The target was an Immunity protein 52 domain-containing protein from Archangiaceae, possibly a single domain of it, and the binder was a 72-residue minibinder.

Target sequence: MTTPVLVNVLKAMVLAWDPVFGVVASDELRWALRPERDPRGFAGWLTYVARARGDVPPLPPPVRAEQVEDKGSVMVLAPERLSASNPEHLALGRRVQEALDAKGLLRPVLS

Starting binder sequence: MSSKELKELRKQLVDGGIEIRFQKSPGGIYHVYVILPRKDEPIIIELVITKKSLKRTKNIIKKLYKEFKKNQ

The two are predicted to dock like this:
Amino acid sequence: MTTPVLVNVLKAMVLAWDPVFGVVASDELRWALRPERDPRGFAGWLTYVARARGDVPPLPPPVRAEQVEDKGSVMVLAPERLSASNPEHLALGRRVQEALDAKGLLRPVLS
Amino acid sequence: MSSKELKELRKQLVDGGIEIRFQKSPGGIYHVYVILPRKDEPIIIELVITKKSLKRTKNIIKKLYKEFKKNQ
Repeated sequence: MTTPVLVNVLKAMVLAWDPVFGVVASDELRWALRPERDPRGFAGWLTYVARARGDVPPLPPPVRAEQVEDKGSVMVLAPERLSASNPEHLALGRRVQEALDAKGLLRPVLS
Repeated sequence: MSSKELKELRKQLVDGGIEIRFQKSPGGIYHVYVILPRKDEPIIIELVITKKSLKRTKNIIKKLYKEFKKNQ
């Protein structure tokens, strides 16, 4: 399954479910980027943030952001699958995660 | 869509190797996991949605089936 296909799948799910937050990753990547006890979201290979949570800040290359109508933004961190076994992918994920954390965009979704 | 129709569509996705799980959290929040099988490790799509959004589940399941069927 290719990156463009996954982006299309994520966009379709956003349009139908109107989520607050979304992420696409392996479990290994998830745990490498955010400890289990940390309730905040993480910056996965594809990351979606609803408009209501706030504006997405400028992000480092190669990260691309795509709007989903008026719902929010899908961030594509890299054109290839992000892997926990790749140190460059982990460093990129941490940089994006830090930028989103600074804007409160990864705060836990609470009632 | 009826609960029976939802269960049947979900079964069709599982037969295609795609698993969908719902996890309820406090405050009317749901975590939805769509697990895509792979040889080395699964790719997991996680969405955080509200209870209000659950009414559109039939439409999502239909769209997911269509998208994943294209890639077989």

The site comprised a target helix carrying Val9, Met13, Ala16 and Trp17, an exposed strand edge from Val20 to Ala25, and nearby residues including Glu28, Arg81 and Val109. The binder's third strand paired with that edge, and its second helix lay against the target helix. All structures and binding effects were computed, not measured. Each mutant was compared with the best design so far, termed the parent.

The first mutant had two mutations in the binder's second helix: alanine in place of Ile60, which had touched target Ala16 and Trp17, and isoleucine in place of Glu67, which had touched target Val9. Predicted affinity improved, and this mutant became the parent. Ala60 retained the Trp17 contact, and binder Leu64 now reached that ring too. A smaller residue may have let the helix settle, while isoleucine plausibly suited the nonpolar Val9 better than a charge did.

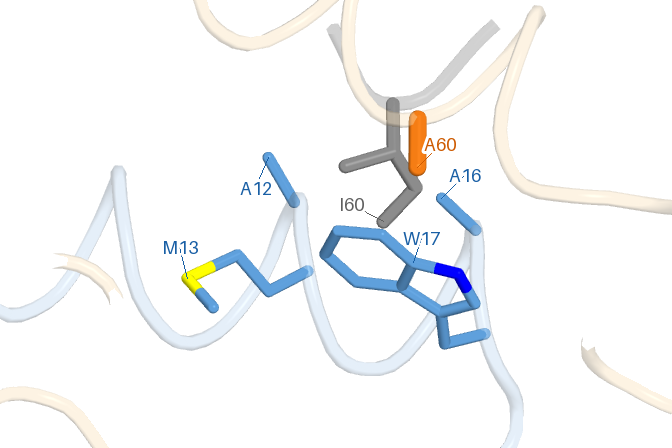
Alanine in place of Ile60 near target Met13, Ala16 and Trp17, with the old side chain gray, the new one orange and target residues blue. Here and below, any dashes link polar atoms that lie close in one sampled model; some don't hold up in repeat predictions, and the text doesn't count them.

Next came valine in place of Ile44, whose backbone bonded to target Ala25, and tyrosine in place of Leu64, which lay against target Met13 and Trp17. The model gave a far weaker binder. Val44 kept the backbone bond, but Tyr64 only grazed Met13, and binder Phe22, Arg56 and Phe68 lost packing. The bulky, polar-tipped ring probably disturbed the seating of the helix.

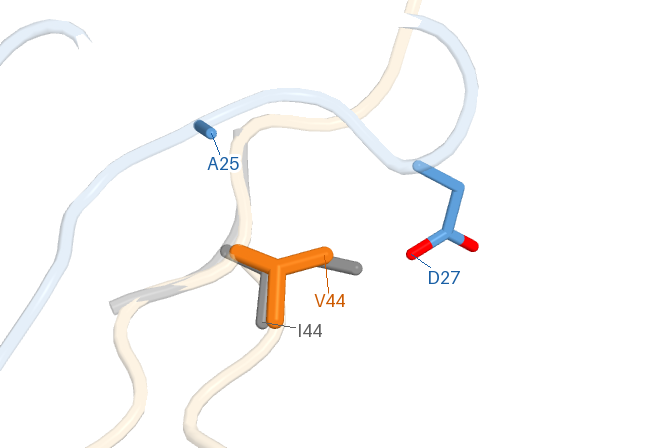
Valine in place of Ile44, with target Ala25 and Asp27.

With serine in place of Arg38, a loop residue close to target Arg81, and asparagine in place of Arg56, which rested on target Ala16, predicted affinity rose. Both mutations were carried forward. Ser38 hydrogen-bonded to Arg81, and Asn56 to the backbone of Ala16. Exchanging a repulsion between arginines for a hydrogen bond was a likely contributor.

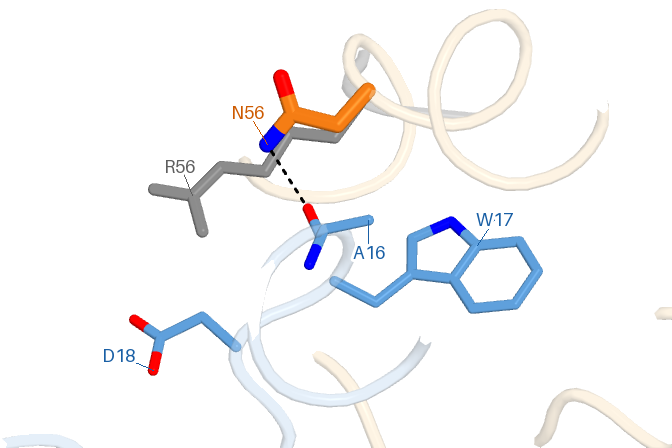
Asparagine in place of Arg56, with target Ala16, Trp17 and Asp18.

Another mutant combined arginine in place of Glu8, which had no steady contact; glycine in place of Glu41, beside target Ser26 and Glu28; valine in place of Ile44, paired with target Ala25; and isoleucine in place of Val48, on target Phe21 and Val109. It was predicted to bind about as strongly as the parent, which was retained. The strand contacts survived and Arg8 remained unengaged. Gly41 shed both packing and a repulsion from Glu28, effects that may have cancelled.

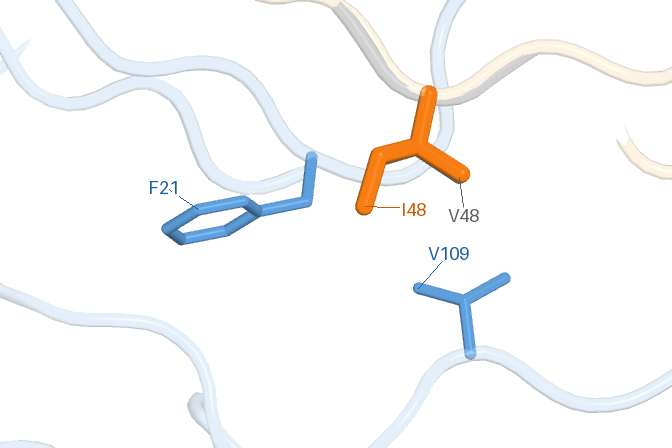
Isoleucine in place of Val48, with target Phe21 and Val109.

Phenylalanine was tried in place of Ile29, which touched target Val109 and Ser111, with lysine in place of Pro42, which skimmed target Ala25, Ser26 and Arg81. The computed interface was likely as good as the parent's. Phe29 additionally reached target Val20 and Leu110, but binder Ser38 lost its bond to Arg81, perhaps offsetting any gain.

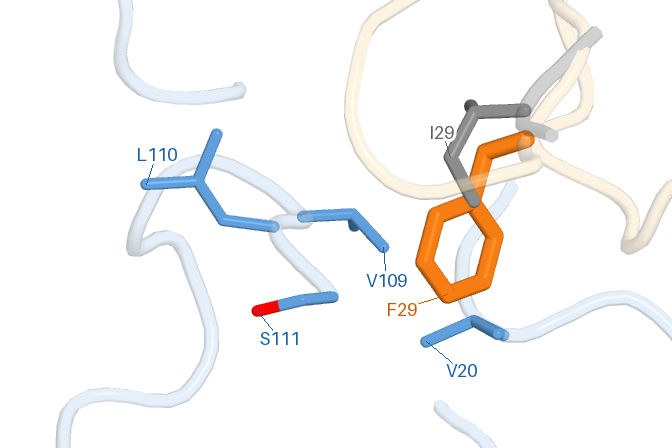
Phenylalanine in place of Ile29, with target Val20, Val109, Leu110 and Ser111.

For glutamine in place of Val34, which packed against target Met13, and valine in place of Ala60, which met target Trp17, predicted affinity declined. Both contacts persisted and Val60 added target Ala16, although binder Glu46 lost its salt bridge to target Arg30. A polar amide in a hydrophobic patch, or renewed bulk beneath the helix, could have been responsible.

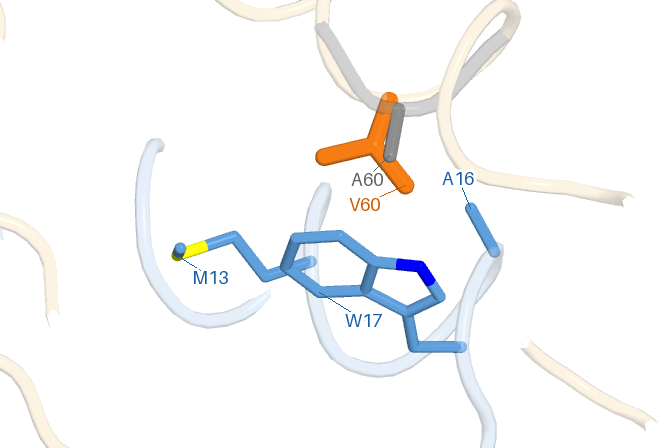
Valine in place of Ala60, with target Met13, Ala16 and Trp17.

The following mutant carried isoleucine in place of Val34, on target Met13; serine in place of Glu41, near target Glu28; arginine in place of Glu46, salt-bridged to target Arg30; and alanine in place of Ser53, which bonded to the backbone of target Trp17. It emerged as a stronger predicted binder and became the parent. Ile34 and Ala53 packed on Met13 and Trp17 respectively, and Ser41 hydrogen-bonded to Glu28 and target Arg81. Arg46, despite the like charge of Arg30, formed a salt bridge with target Asp27, bonded to the Ala25 backbone and lay across Val23, Arg30 and Phe42. A better match to the acidic residues probably helped, though no mutation was isolated.

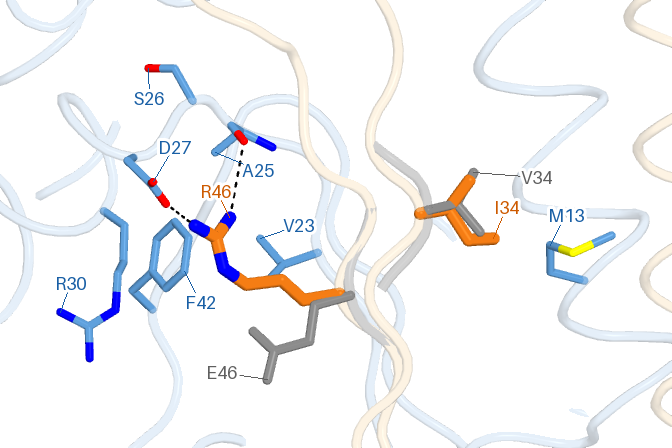
Arginine in place of Glu46 and isoleucine in place of Val34, with target Met13, Val23, Asp27, Arg30 and Phe42.

With asparagine in place of Leu36, which only brushed target Met1 and Leu6, and phenylalanine in place of Arg46, the partner of target Asp27, modelled affinity fell. Asn36 touched Met1, and Phe46 packed on target Phe21 and Val23. The ring could not reproduce the arginine's salt bridge or side-chain hydrogen bond, a plausible source of the loss.

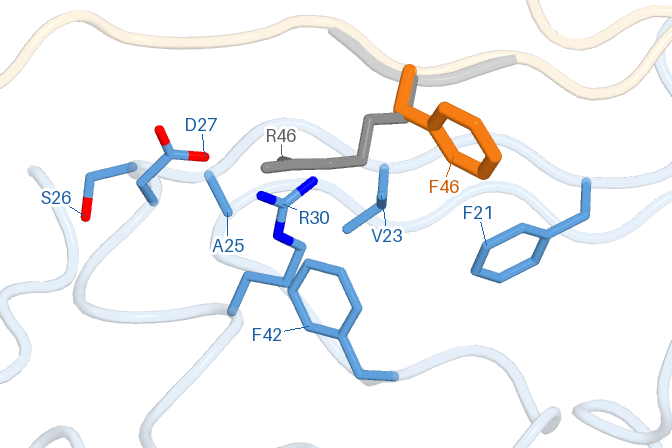
Phenylalanine in place of Arg46, with target Phe21, Val23, Asp27 and Arg30.

A further mutant had glycine in place of Leu47, which contacted target Met13, Trp17 and Pro19; leucine in place of Asn59, which grazed target Ala16; and phenylalanine in place of Leu64 and valine in place of Ile67, both on target Val9. It was predicted to bind more weakly than the parent. Gly47 made only glancing contacts, Leu59 made no steady one, and Val67 shifted to target Ala12 and Leu15. Phe64 spread to Ala12, Met13 and Trp17, but apparently could not compensate for removing a central hydrophobic side chain.

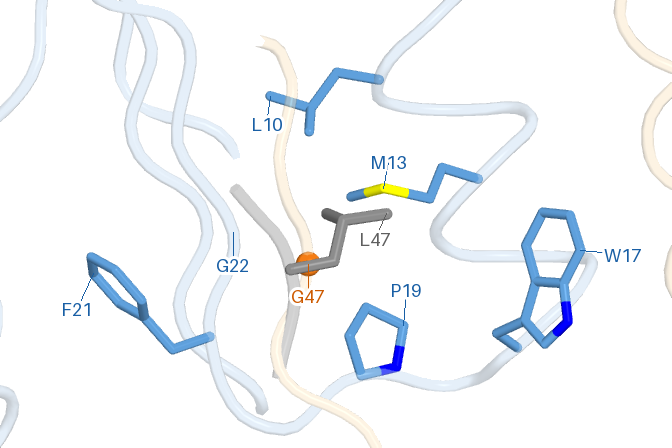
Glycine in place of Leu47, with target Met13, Trp17, Pro19 and Phe21.

Methionine in place of Ser25, which had no steady partner, was paired with glutamate in place of Asp40, in marginal contact with target Arg81. The predicted interface was probably on a par with the parent's. Met25 stayed unengaged, while the longer Glu40 formed a salt bridge with Arg81. Such a pair may be worth little when exposed to water.

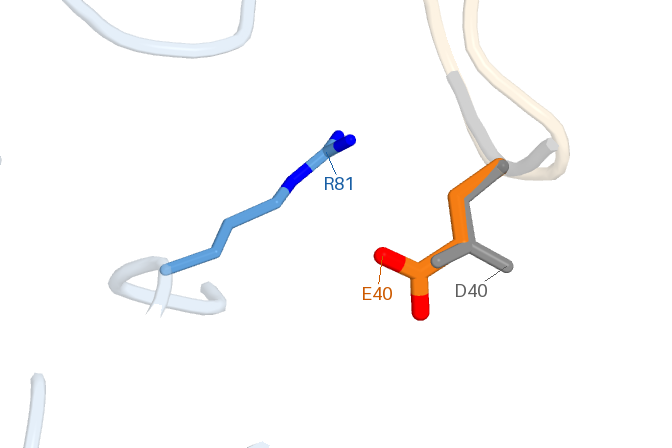
Glutamate in place of Asp40, with target Arg81.

The next mutant had tyrosine in place of Phe22, on target Trp17; methionine in place of Leu36, near target Met1 and Leu6; alanine in place of Ile49, on target Trp17 and Pro19; and arginine in place of Asn71, on target Val5. Predicted affinity dropped sharply. Met36 packed against both its neighbours and Arg71 kept Val5, but Ala49 lost Trp17 and Tyr22 scarcely reached it. Opening the enclosure around this tryptophan was the likeliest cause.

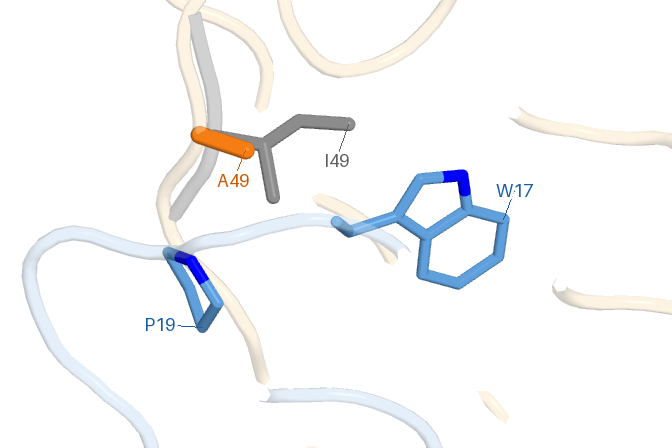
Alanine in place of Ile49, with target Trp17 and Pro19.

Valine in place of Ile44, paired with target Ala25, and valine in place of Ile61, which lacked a steady contact, left predicted binding much like the parent's. Val44 preserved the backbone bond, which needs no particular side chain, and Val61 stayed off the target. This pointed to Tyr64 as the main liability in the second mutant.

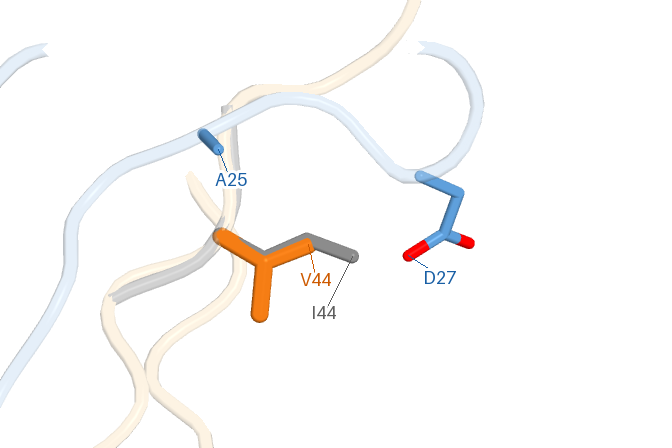
Valine in place of Ile44, beside target Ala25 and Asp27.

With tryptophan in place of Ile29, on target Val109, and isoleucine in place of Val48, on target Phe21 and Val109, computed affinity hardly moved. Both larger residues reached target Val20, while binder Gly27 lost a backbone bond to target Ser111. This margin of the site seemed to accommodate bulk without rewarding it.

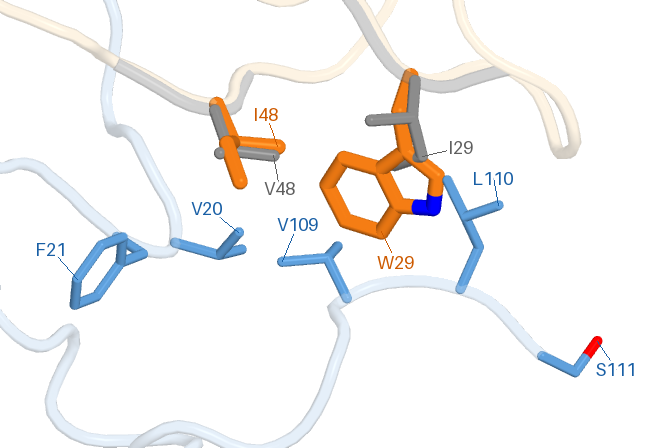
Isoleucine in place of Val48 and tryptophan in place of Ile29, with target Val20, Phe21 and Val109.

Alanine in place of Ile34, which touched target Met13, was evaluated with valine in place of Ile49, which touched target Trp17 and Pro19. The mutant was predicted to bind far more weakly than the parent. Both smaller residues kept their partners, although binder Arg46 lost its hold on target Val23, Ala25 and Arg30. The contacts did not fully explain so large a loss; an underfilled hydrophobic core was one possibility.

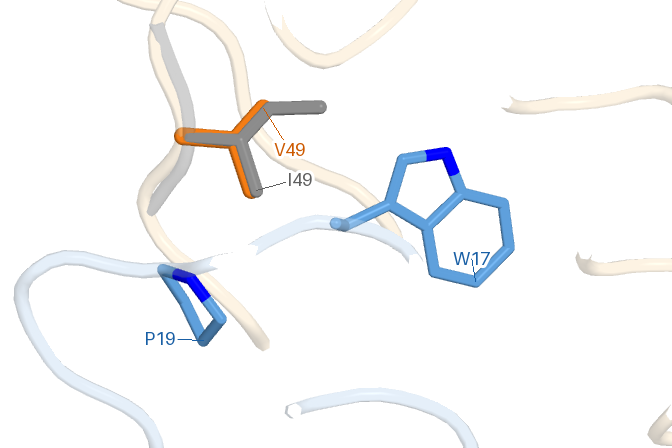
Valine in place of Ile49, with target Trp17 and Pro19.

For isoleucine in place of Val48, on target Phe21 and Val109, and alanine in place of Lys63, on target Ala12 and Ala16, the modelled interface was likely equivalent to the parent's. Ile48 kept the same contacts, whereas Ala63 only skimmed Ala12 and Met13 of the target. The lysine's packing therefore appeared dispensable.

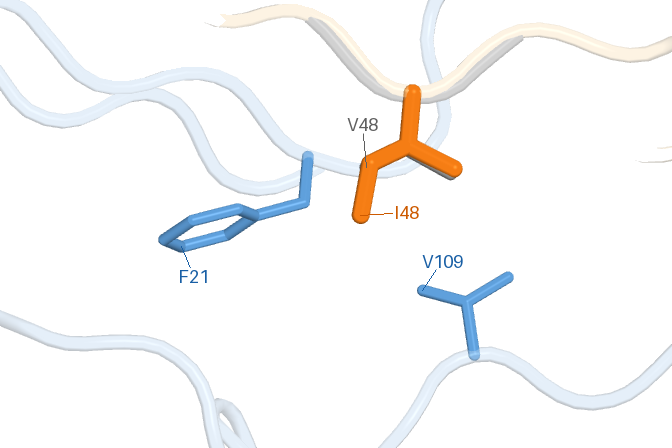
Isoleucine in place of Val48, next to target Phe21 and Val109.

Isoleucine was then introduced in place of Leu64, on target Val9, and leucine in place of Phe68, which grazed target Met1. Predicted affinity decreased. Ile64 added target Met13 and Leu68 packed on Met1 and Val9, but binder Ala60 lost Met13 and Lys63 lost both its alanine contacts. The β-branched isoleucine may have shifted the helix.

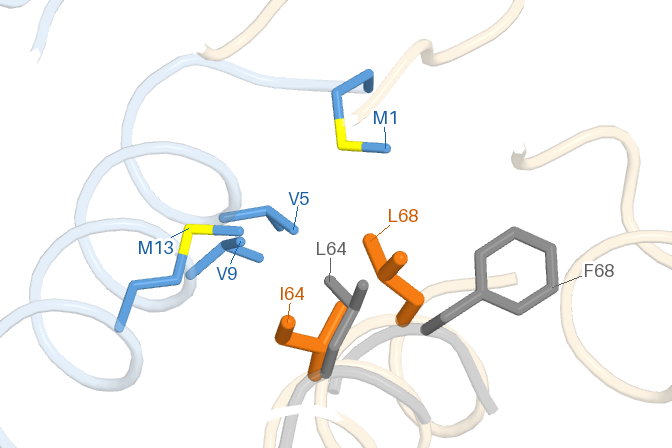
Isoleucine in place of Leu64 and leucine in place of Phe68, with target Met1, Val5, Val9 and Met13.

Another mutant had glutamine in place of Ile34, on target Met13; leucine in place of Ile43, on target Arg81; glutamate in place of Ile45, on target Val24; and valine in place of Ile49, on target Trp17 and Pro19. It was a far weaker binder in prediction. The complex could not be modelled with confidence, so no new contacts could be assigned. Burying an amide and a charge against nonpolar surface was probably costly, and Val49 may have contributed.

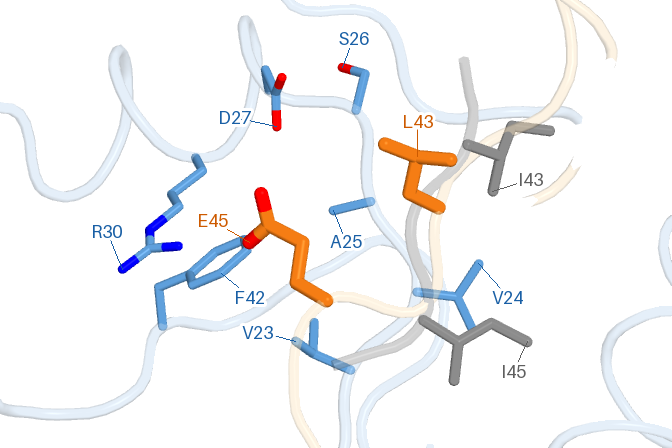
Glutamate in place of Ile45 and leucine in place of Ile43, with target Val23, Val24, Ala25 and Ser26.

With only valine in place of Ile44, bonded to target Ala25, and isoleucine in place of Val48, bonded to target Val20 and Phe21, predicted affinity was essentially unchanged. Both kept their backbone bonds, presumably because either β-branched residue suits a strand.

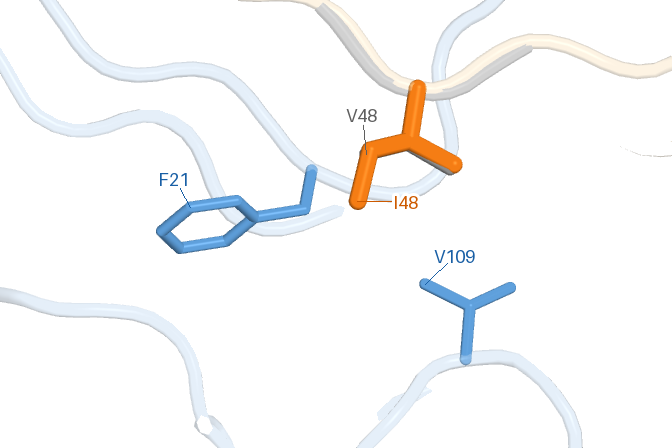
Isoleucine in place of Val48, alongside target Phe21 and Val109.

The same two strand mutations were combined with phenylalanine in place of Ile29, on target Val109, and glutamine in place of Asn59, which brushed target Ala16. This mutant was expected to bind about as strongly as the parent. The strand pairing held, Phe29 added target Val20 and Leu110, and Gln59 packed on Ala16, while binder Gly27 lost its bond to target Ser111. Extra peripheral contact again seemed to bring no net benefit.

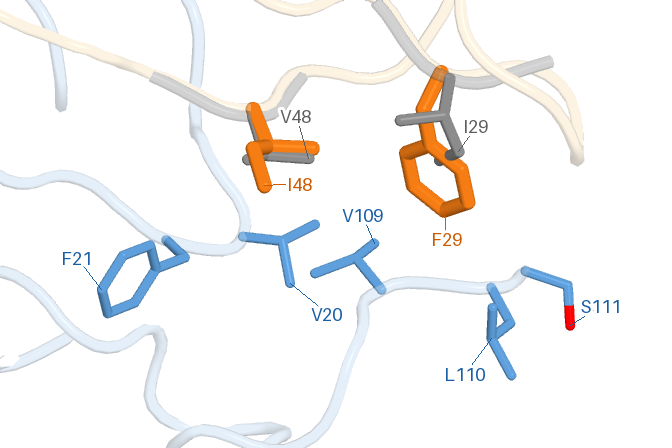
Isoleucine in place of Val48 and phenylalanine in place of Ile29, with target Val20, Phe21, Val109 and Leu110.

The best design overall was the seventh mutant, with a confidently modelled interface and far better predicted binding than the starting design. It had accumulated Ile34, Ser38, Ser41, Arg46, Ala53, Asn56, Ala60 and Ile67.

Final binder sequence: MSSKELKELRKQLVDGGIEIRFQKSPGGIYHVYIILPSKDSPIIIRLVITKKALKNTKNAIKKLYKIFKKNQ

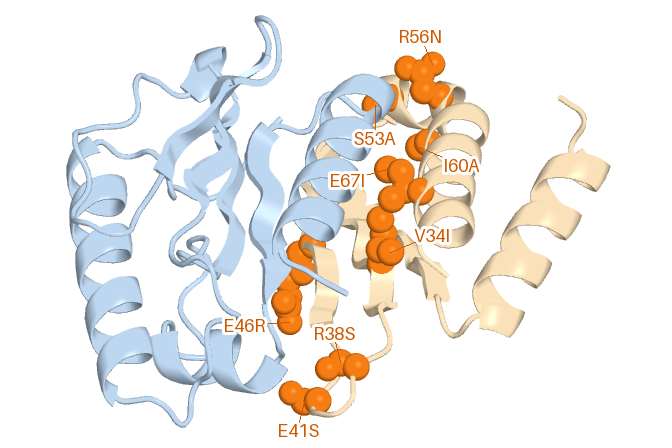
The final complex, with the target pale blue, the binder pale orange and side chains that differ from the start as orange spheres.

The predictions favored a binder that paired its strand with the target's Val20 to Ala25 edge, where valine or isoleucine served at binder positions 44 and 48, and that enclosed target Met13 and Trp17 with well-fitted hydrophobic side chains. Binder Phe22, Val32, Ile34, Leu47 and Ile49 formed that enclosure, with Ile45 nearby on target Val24. Along the binder helix, the favored combination was alanine at 53 and 60, asparagine at 56, leucine at 64 and isoleucine at 67. At the polar end, it was serines at binder positions 38 and 41, facing target Arg81 and Glu28, and arginine at 46, reaching target Asp27.

Since mutations came in groups, individual contributions remained inferences. The predictions nevertheless argued against shrinking binder residues 34, 47 or 49, making 34 or 45 polar, replacing Leu64 or Arg46, and placing like charges beside target Arg81 or Glu28. Larger side chains at binder position 29 and a salt bridge from position 40 added contacts without a predicted gain.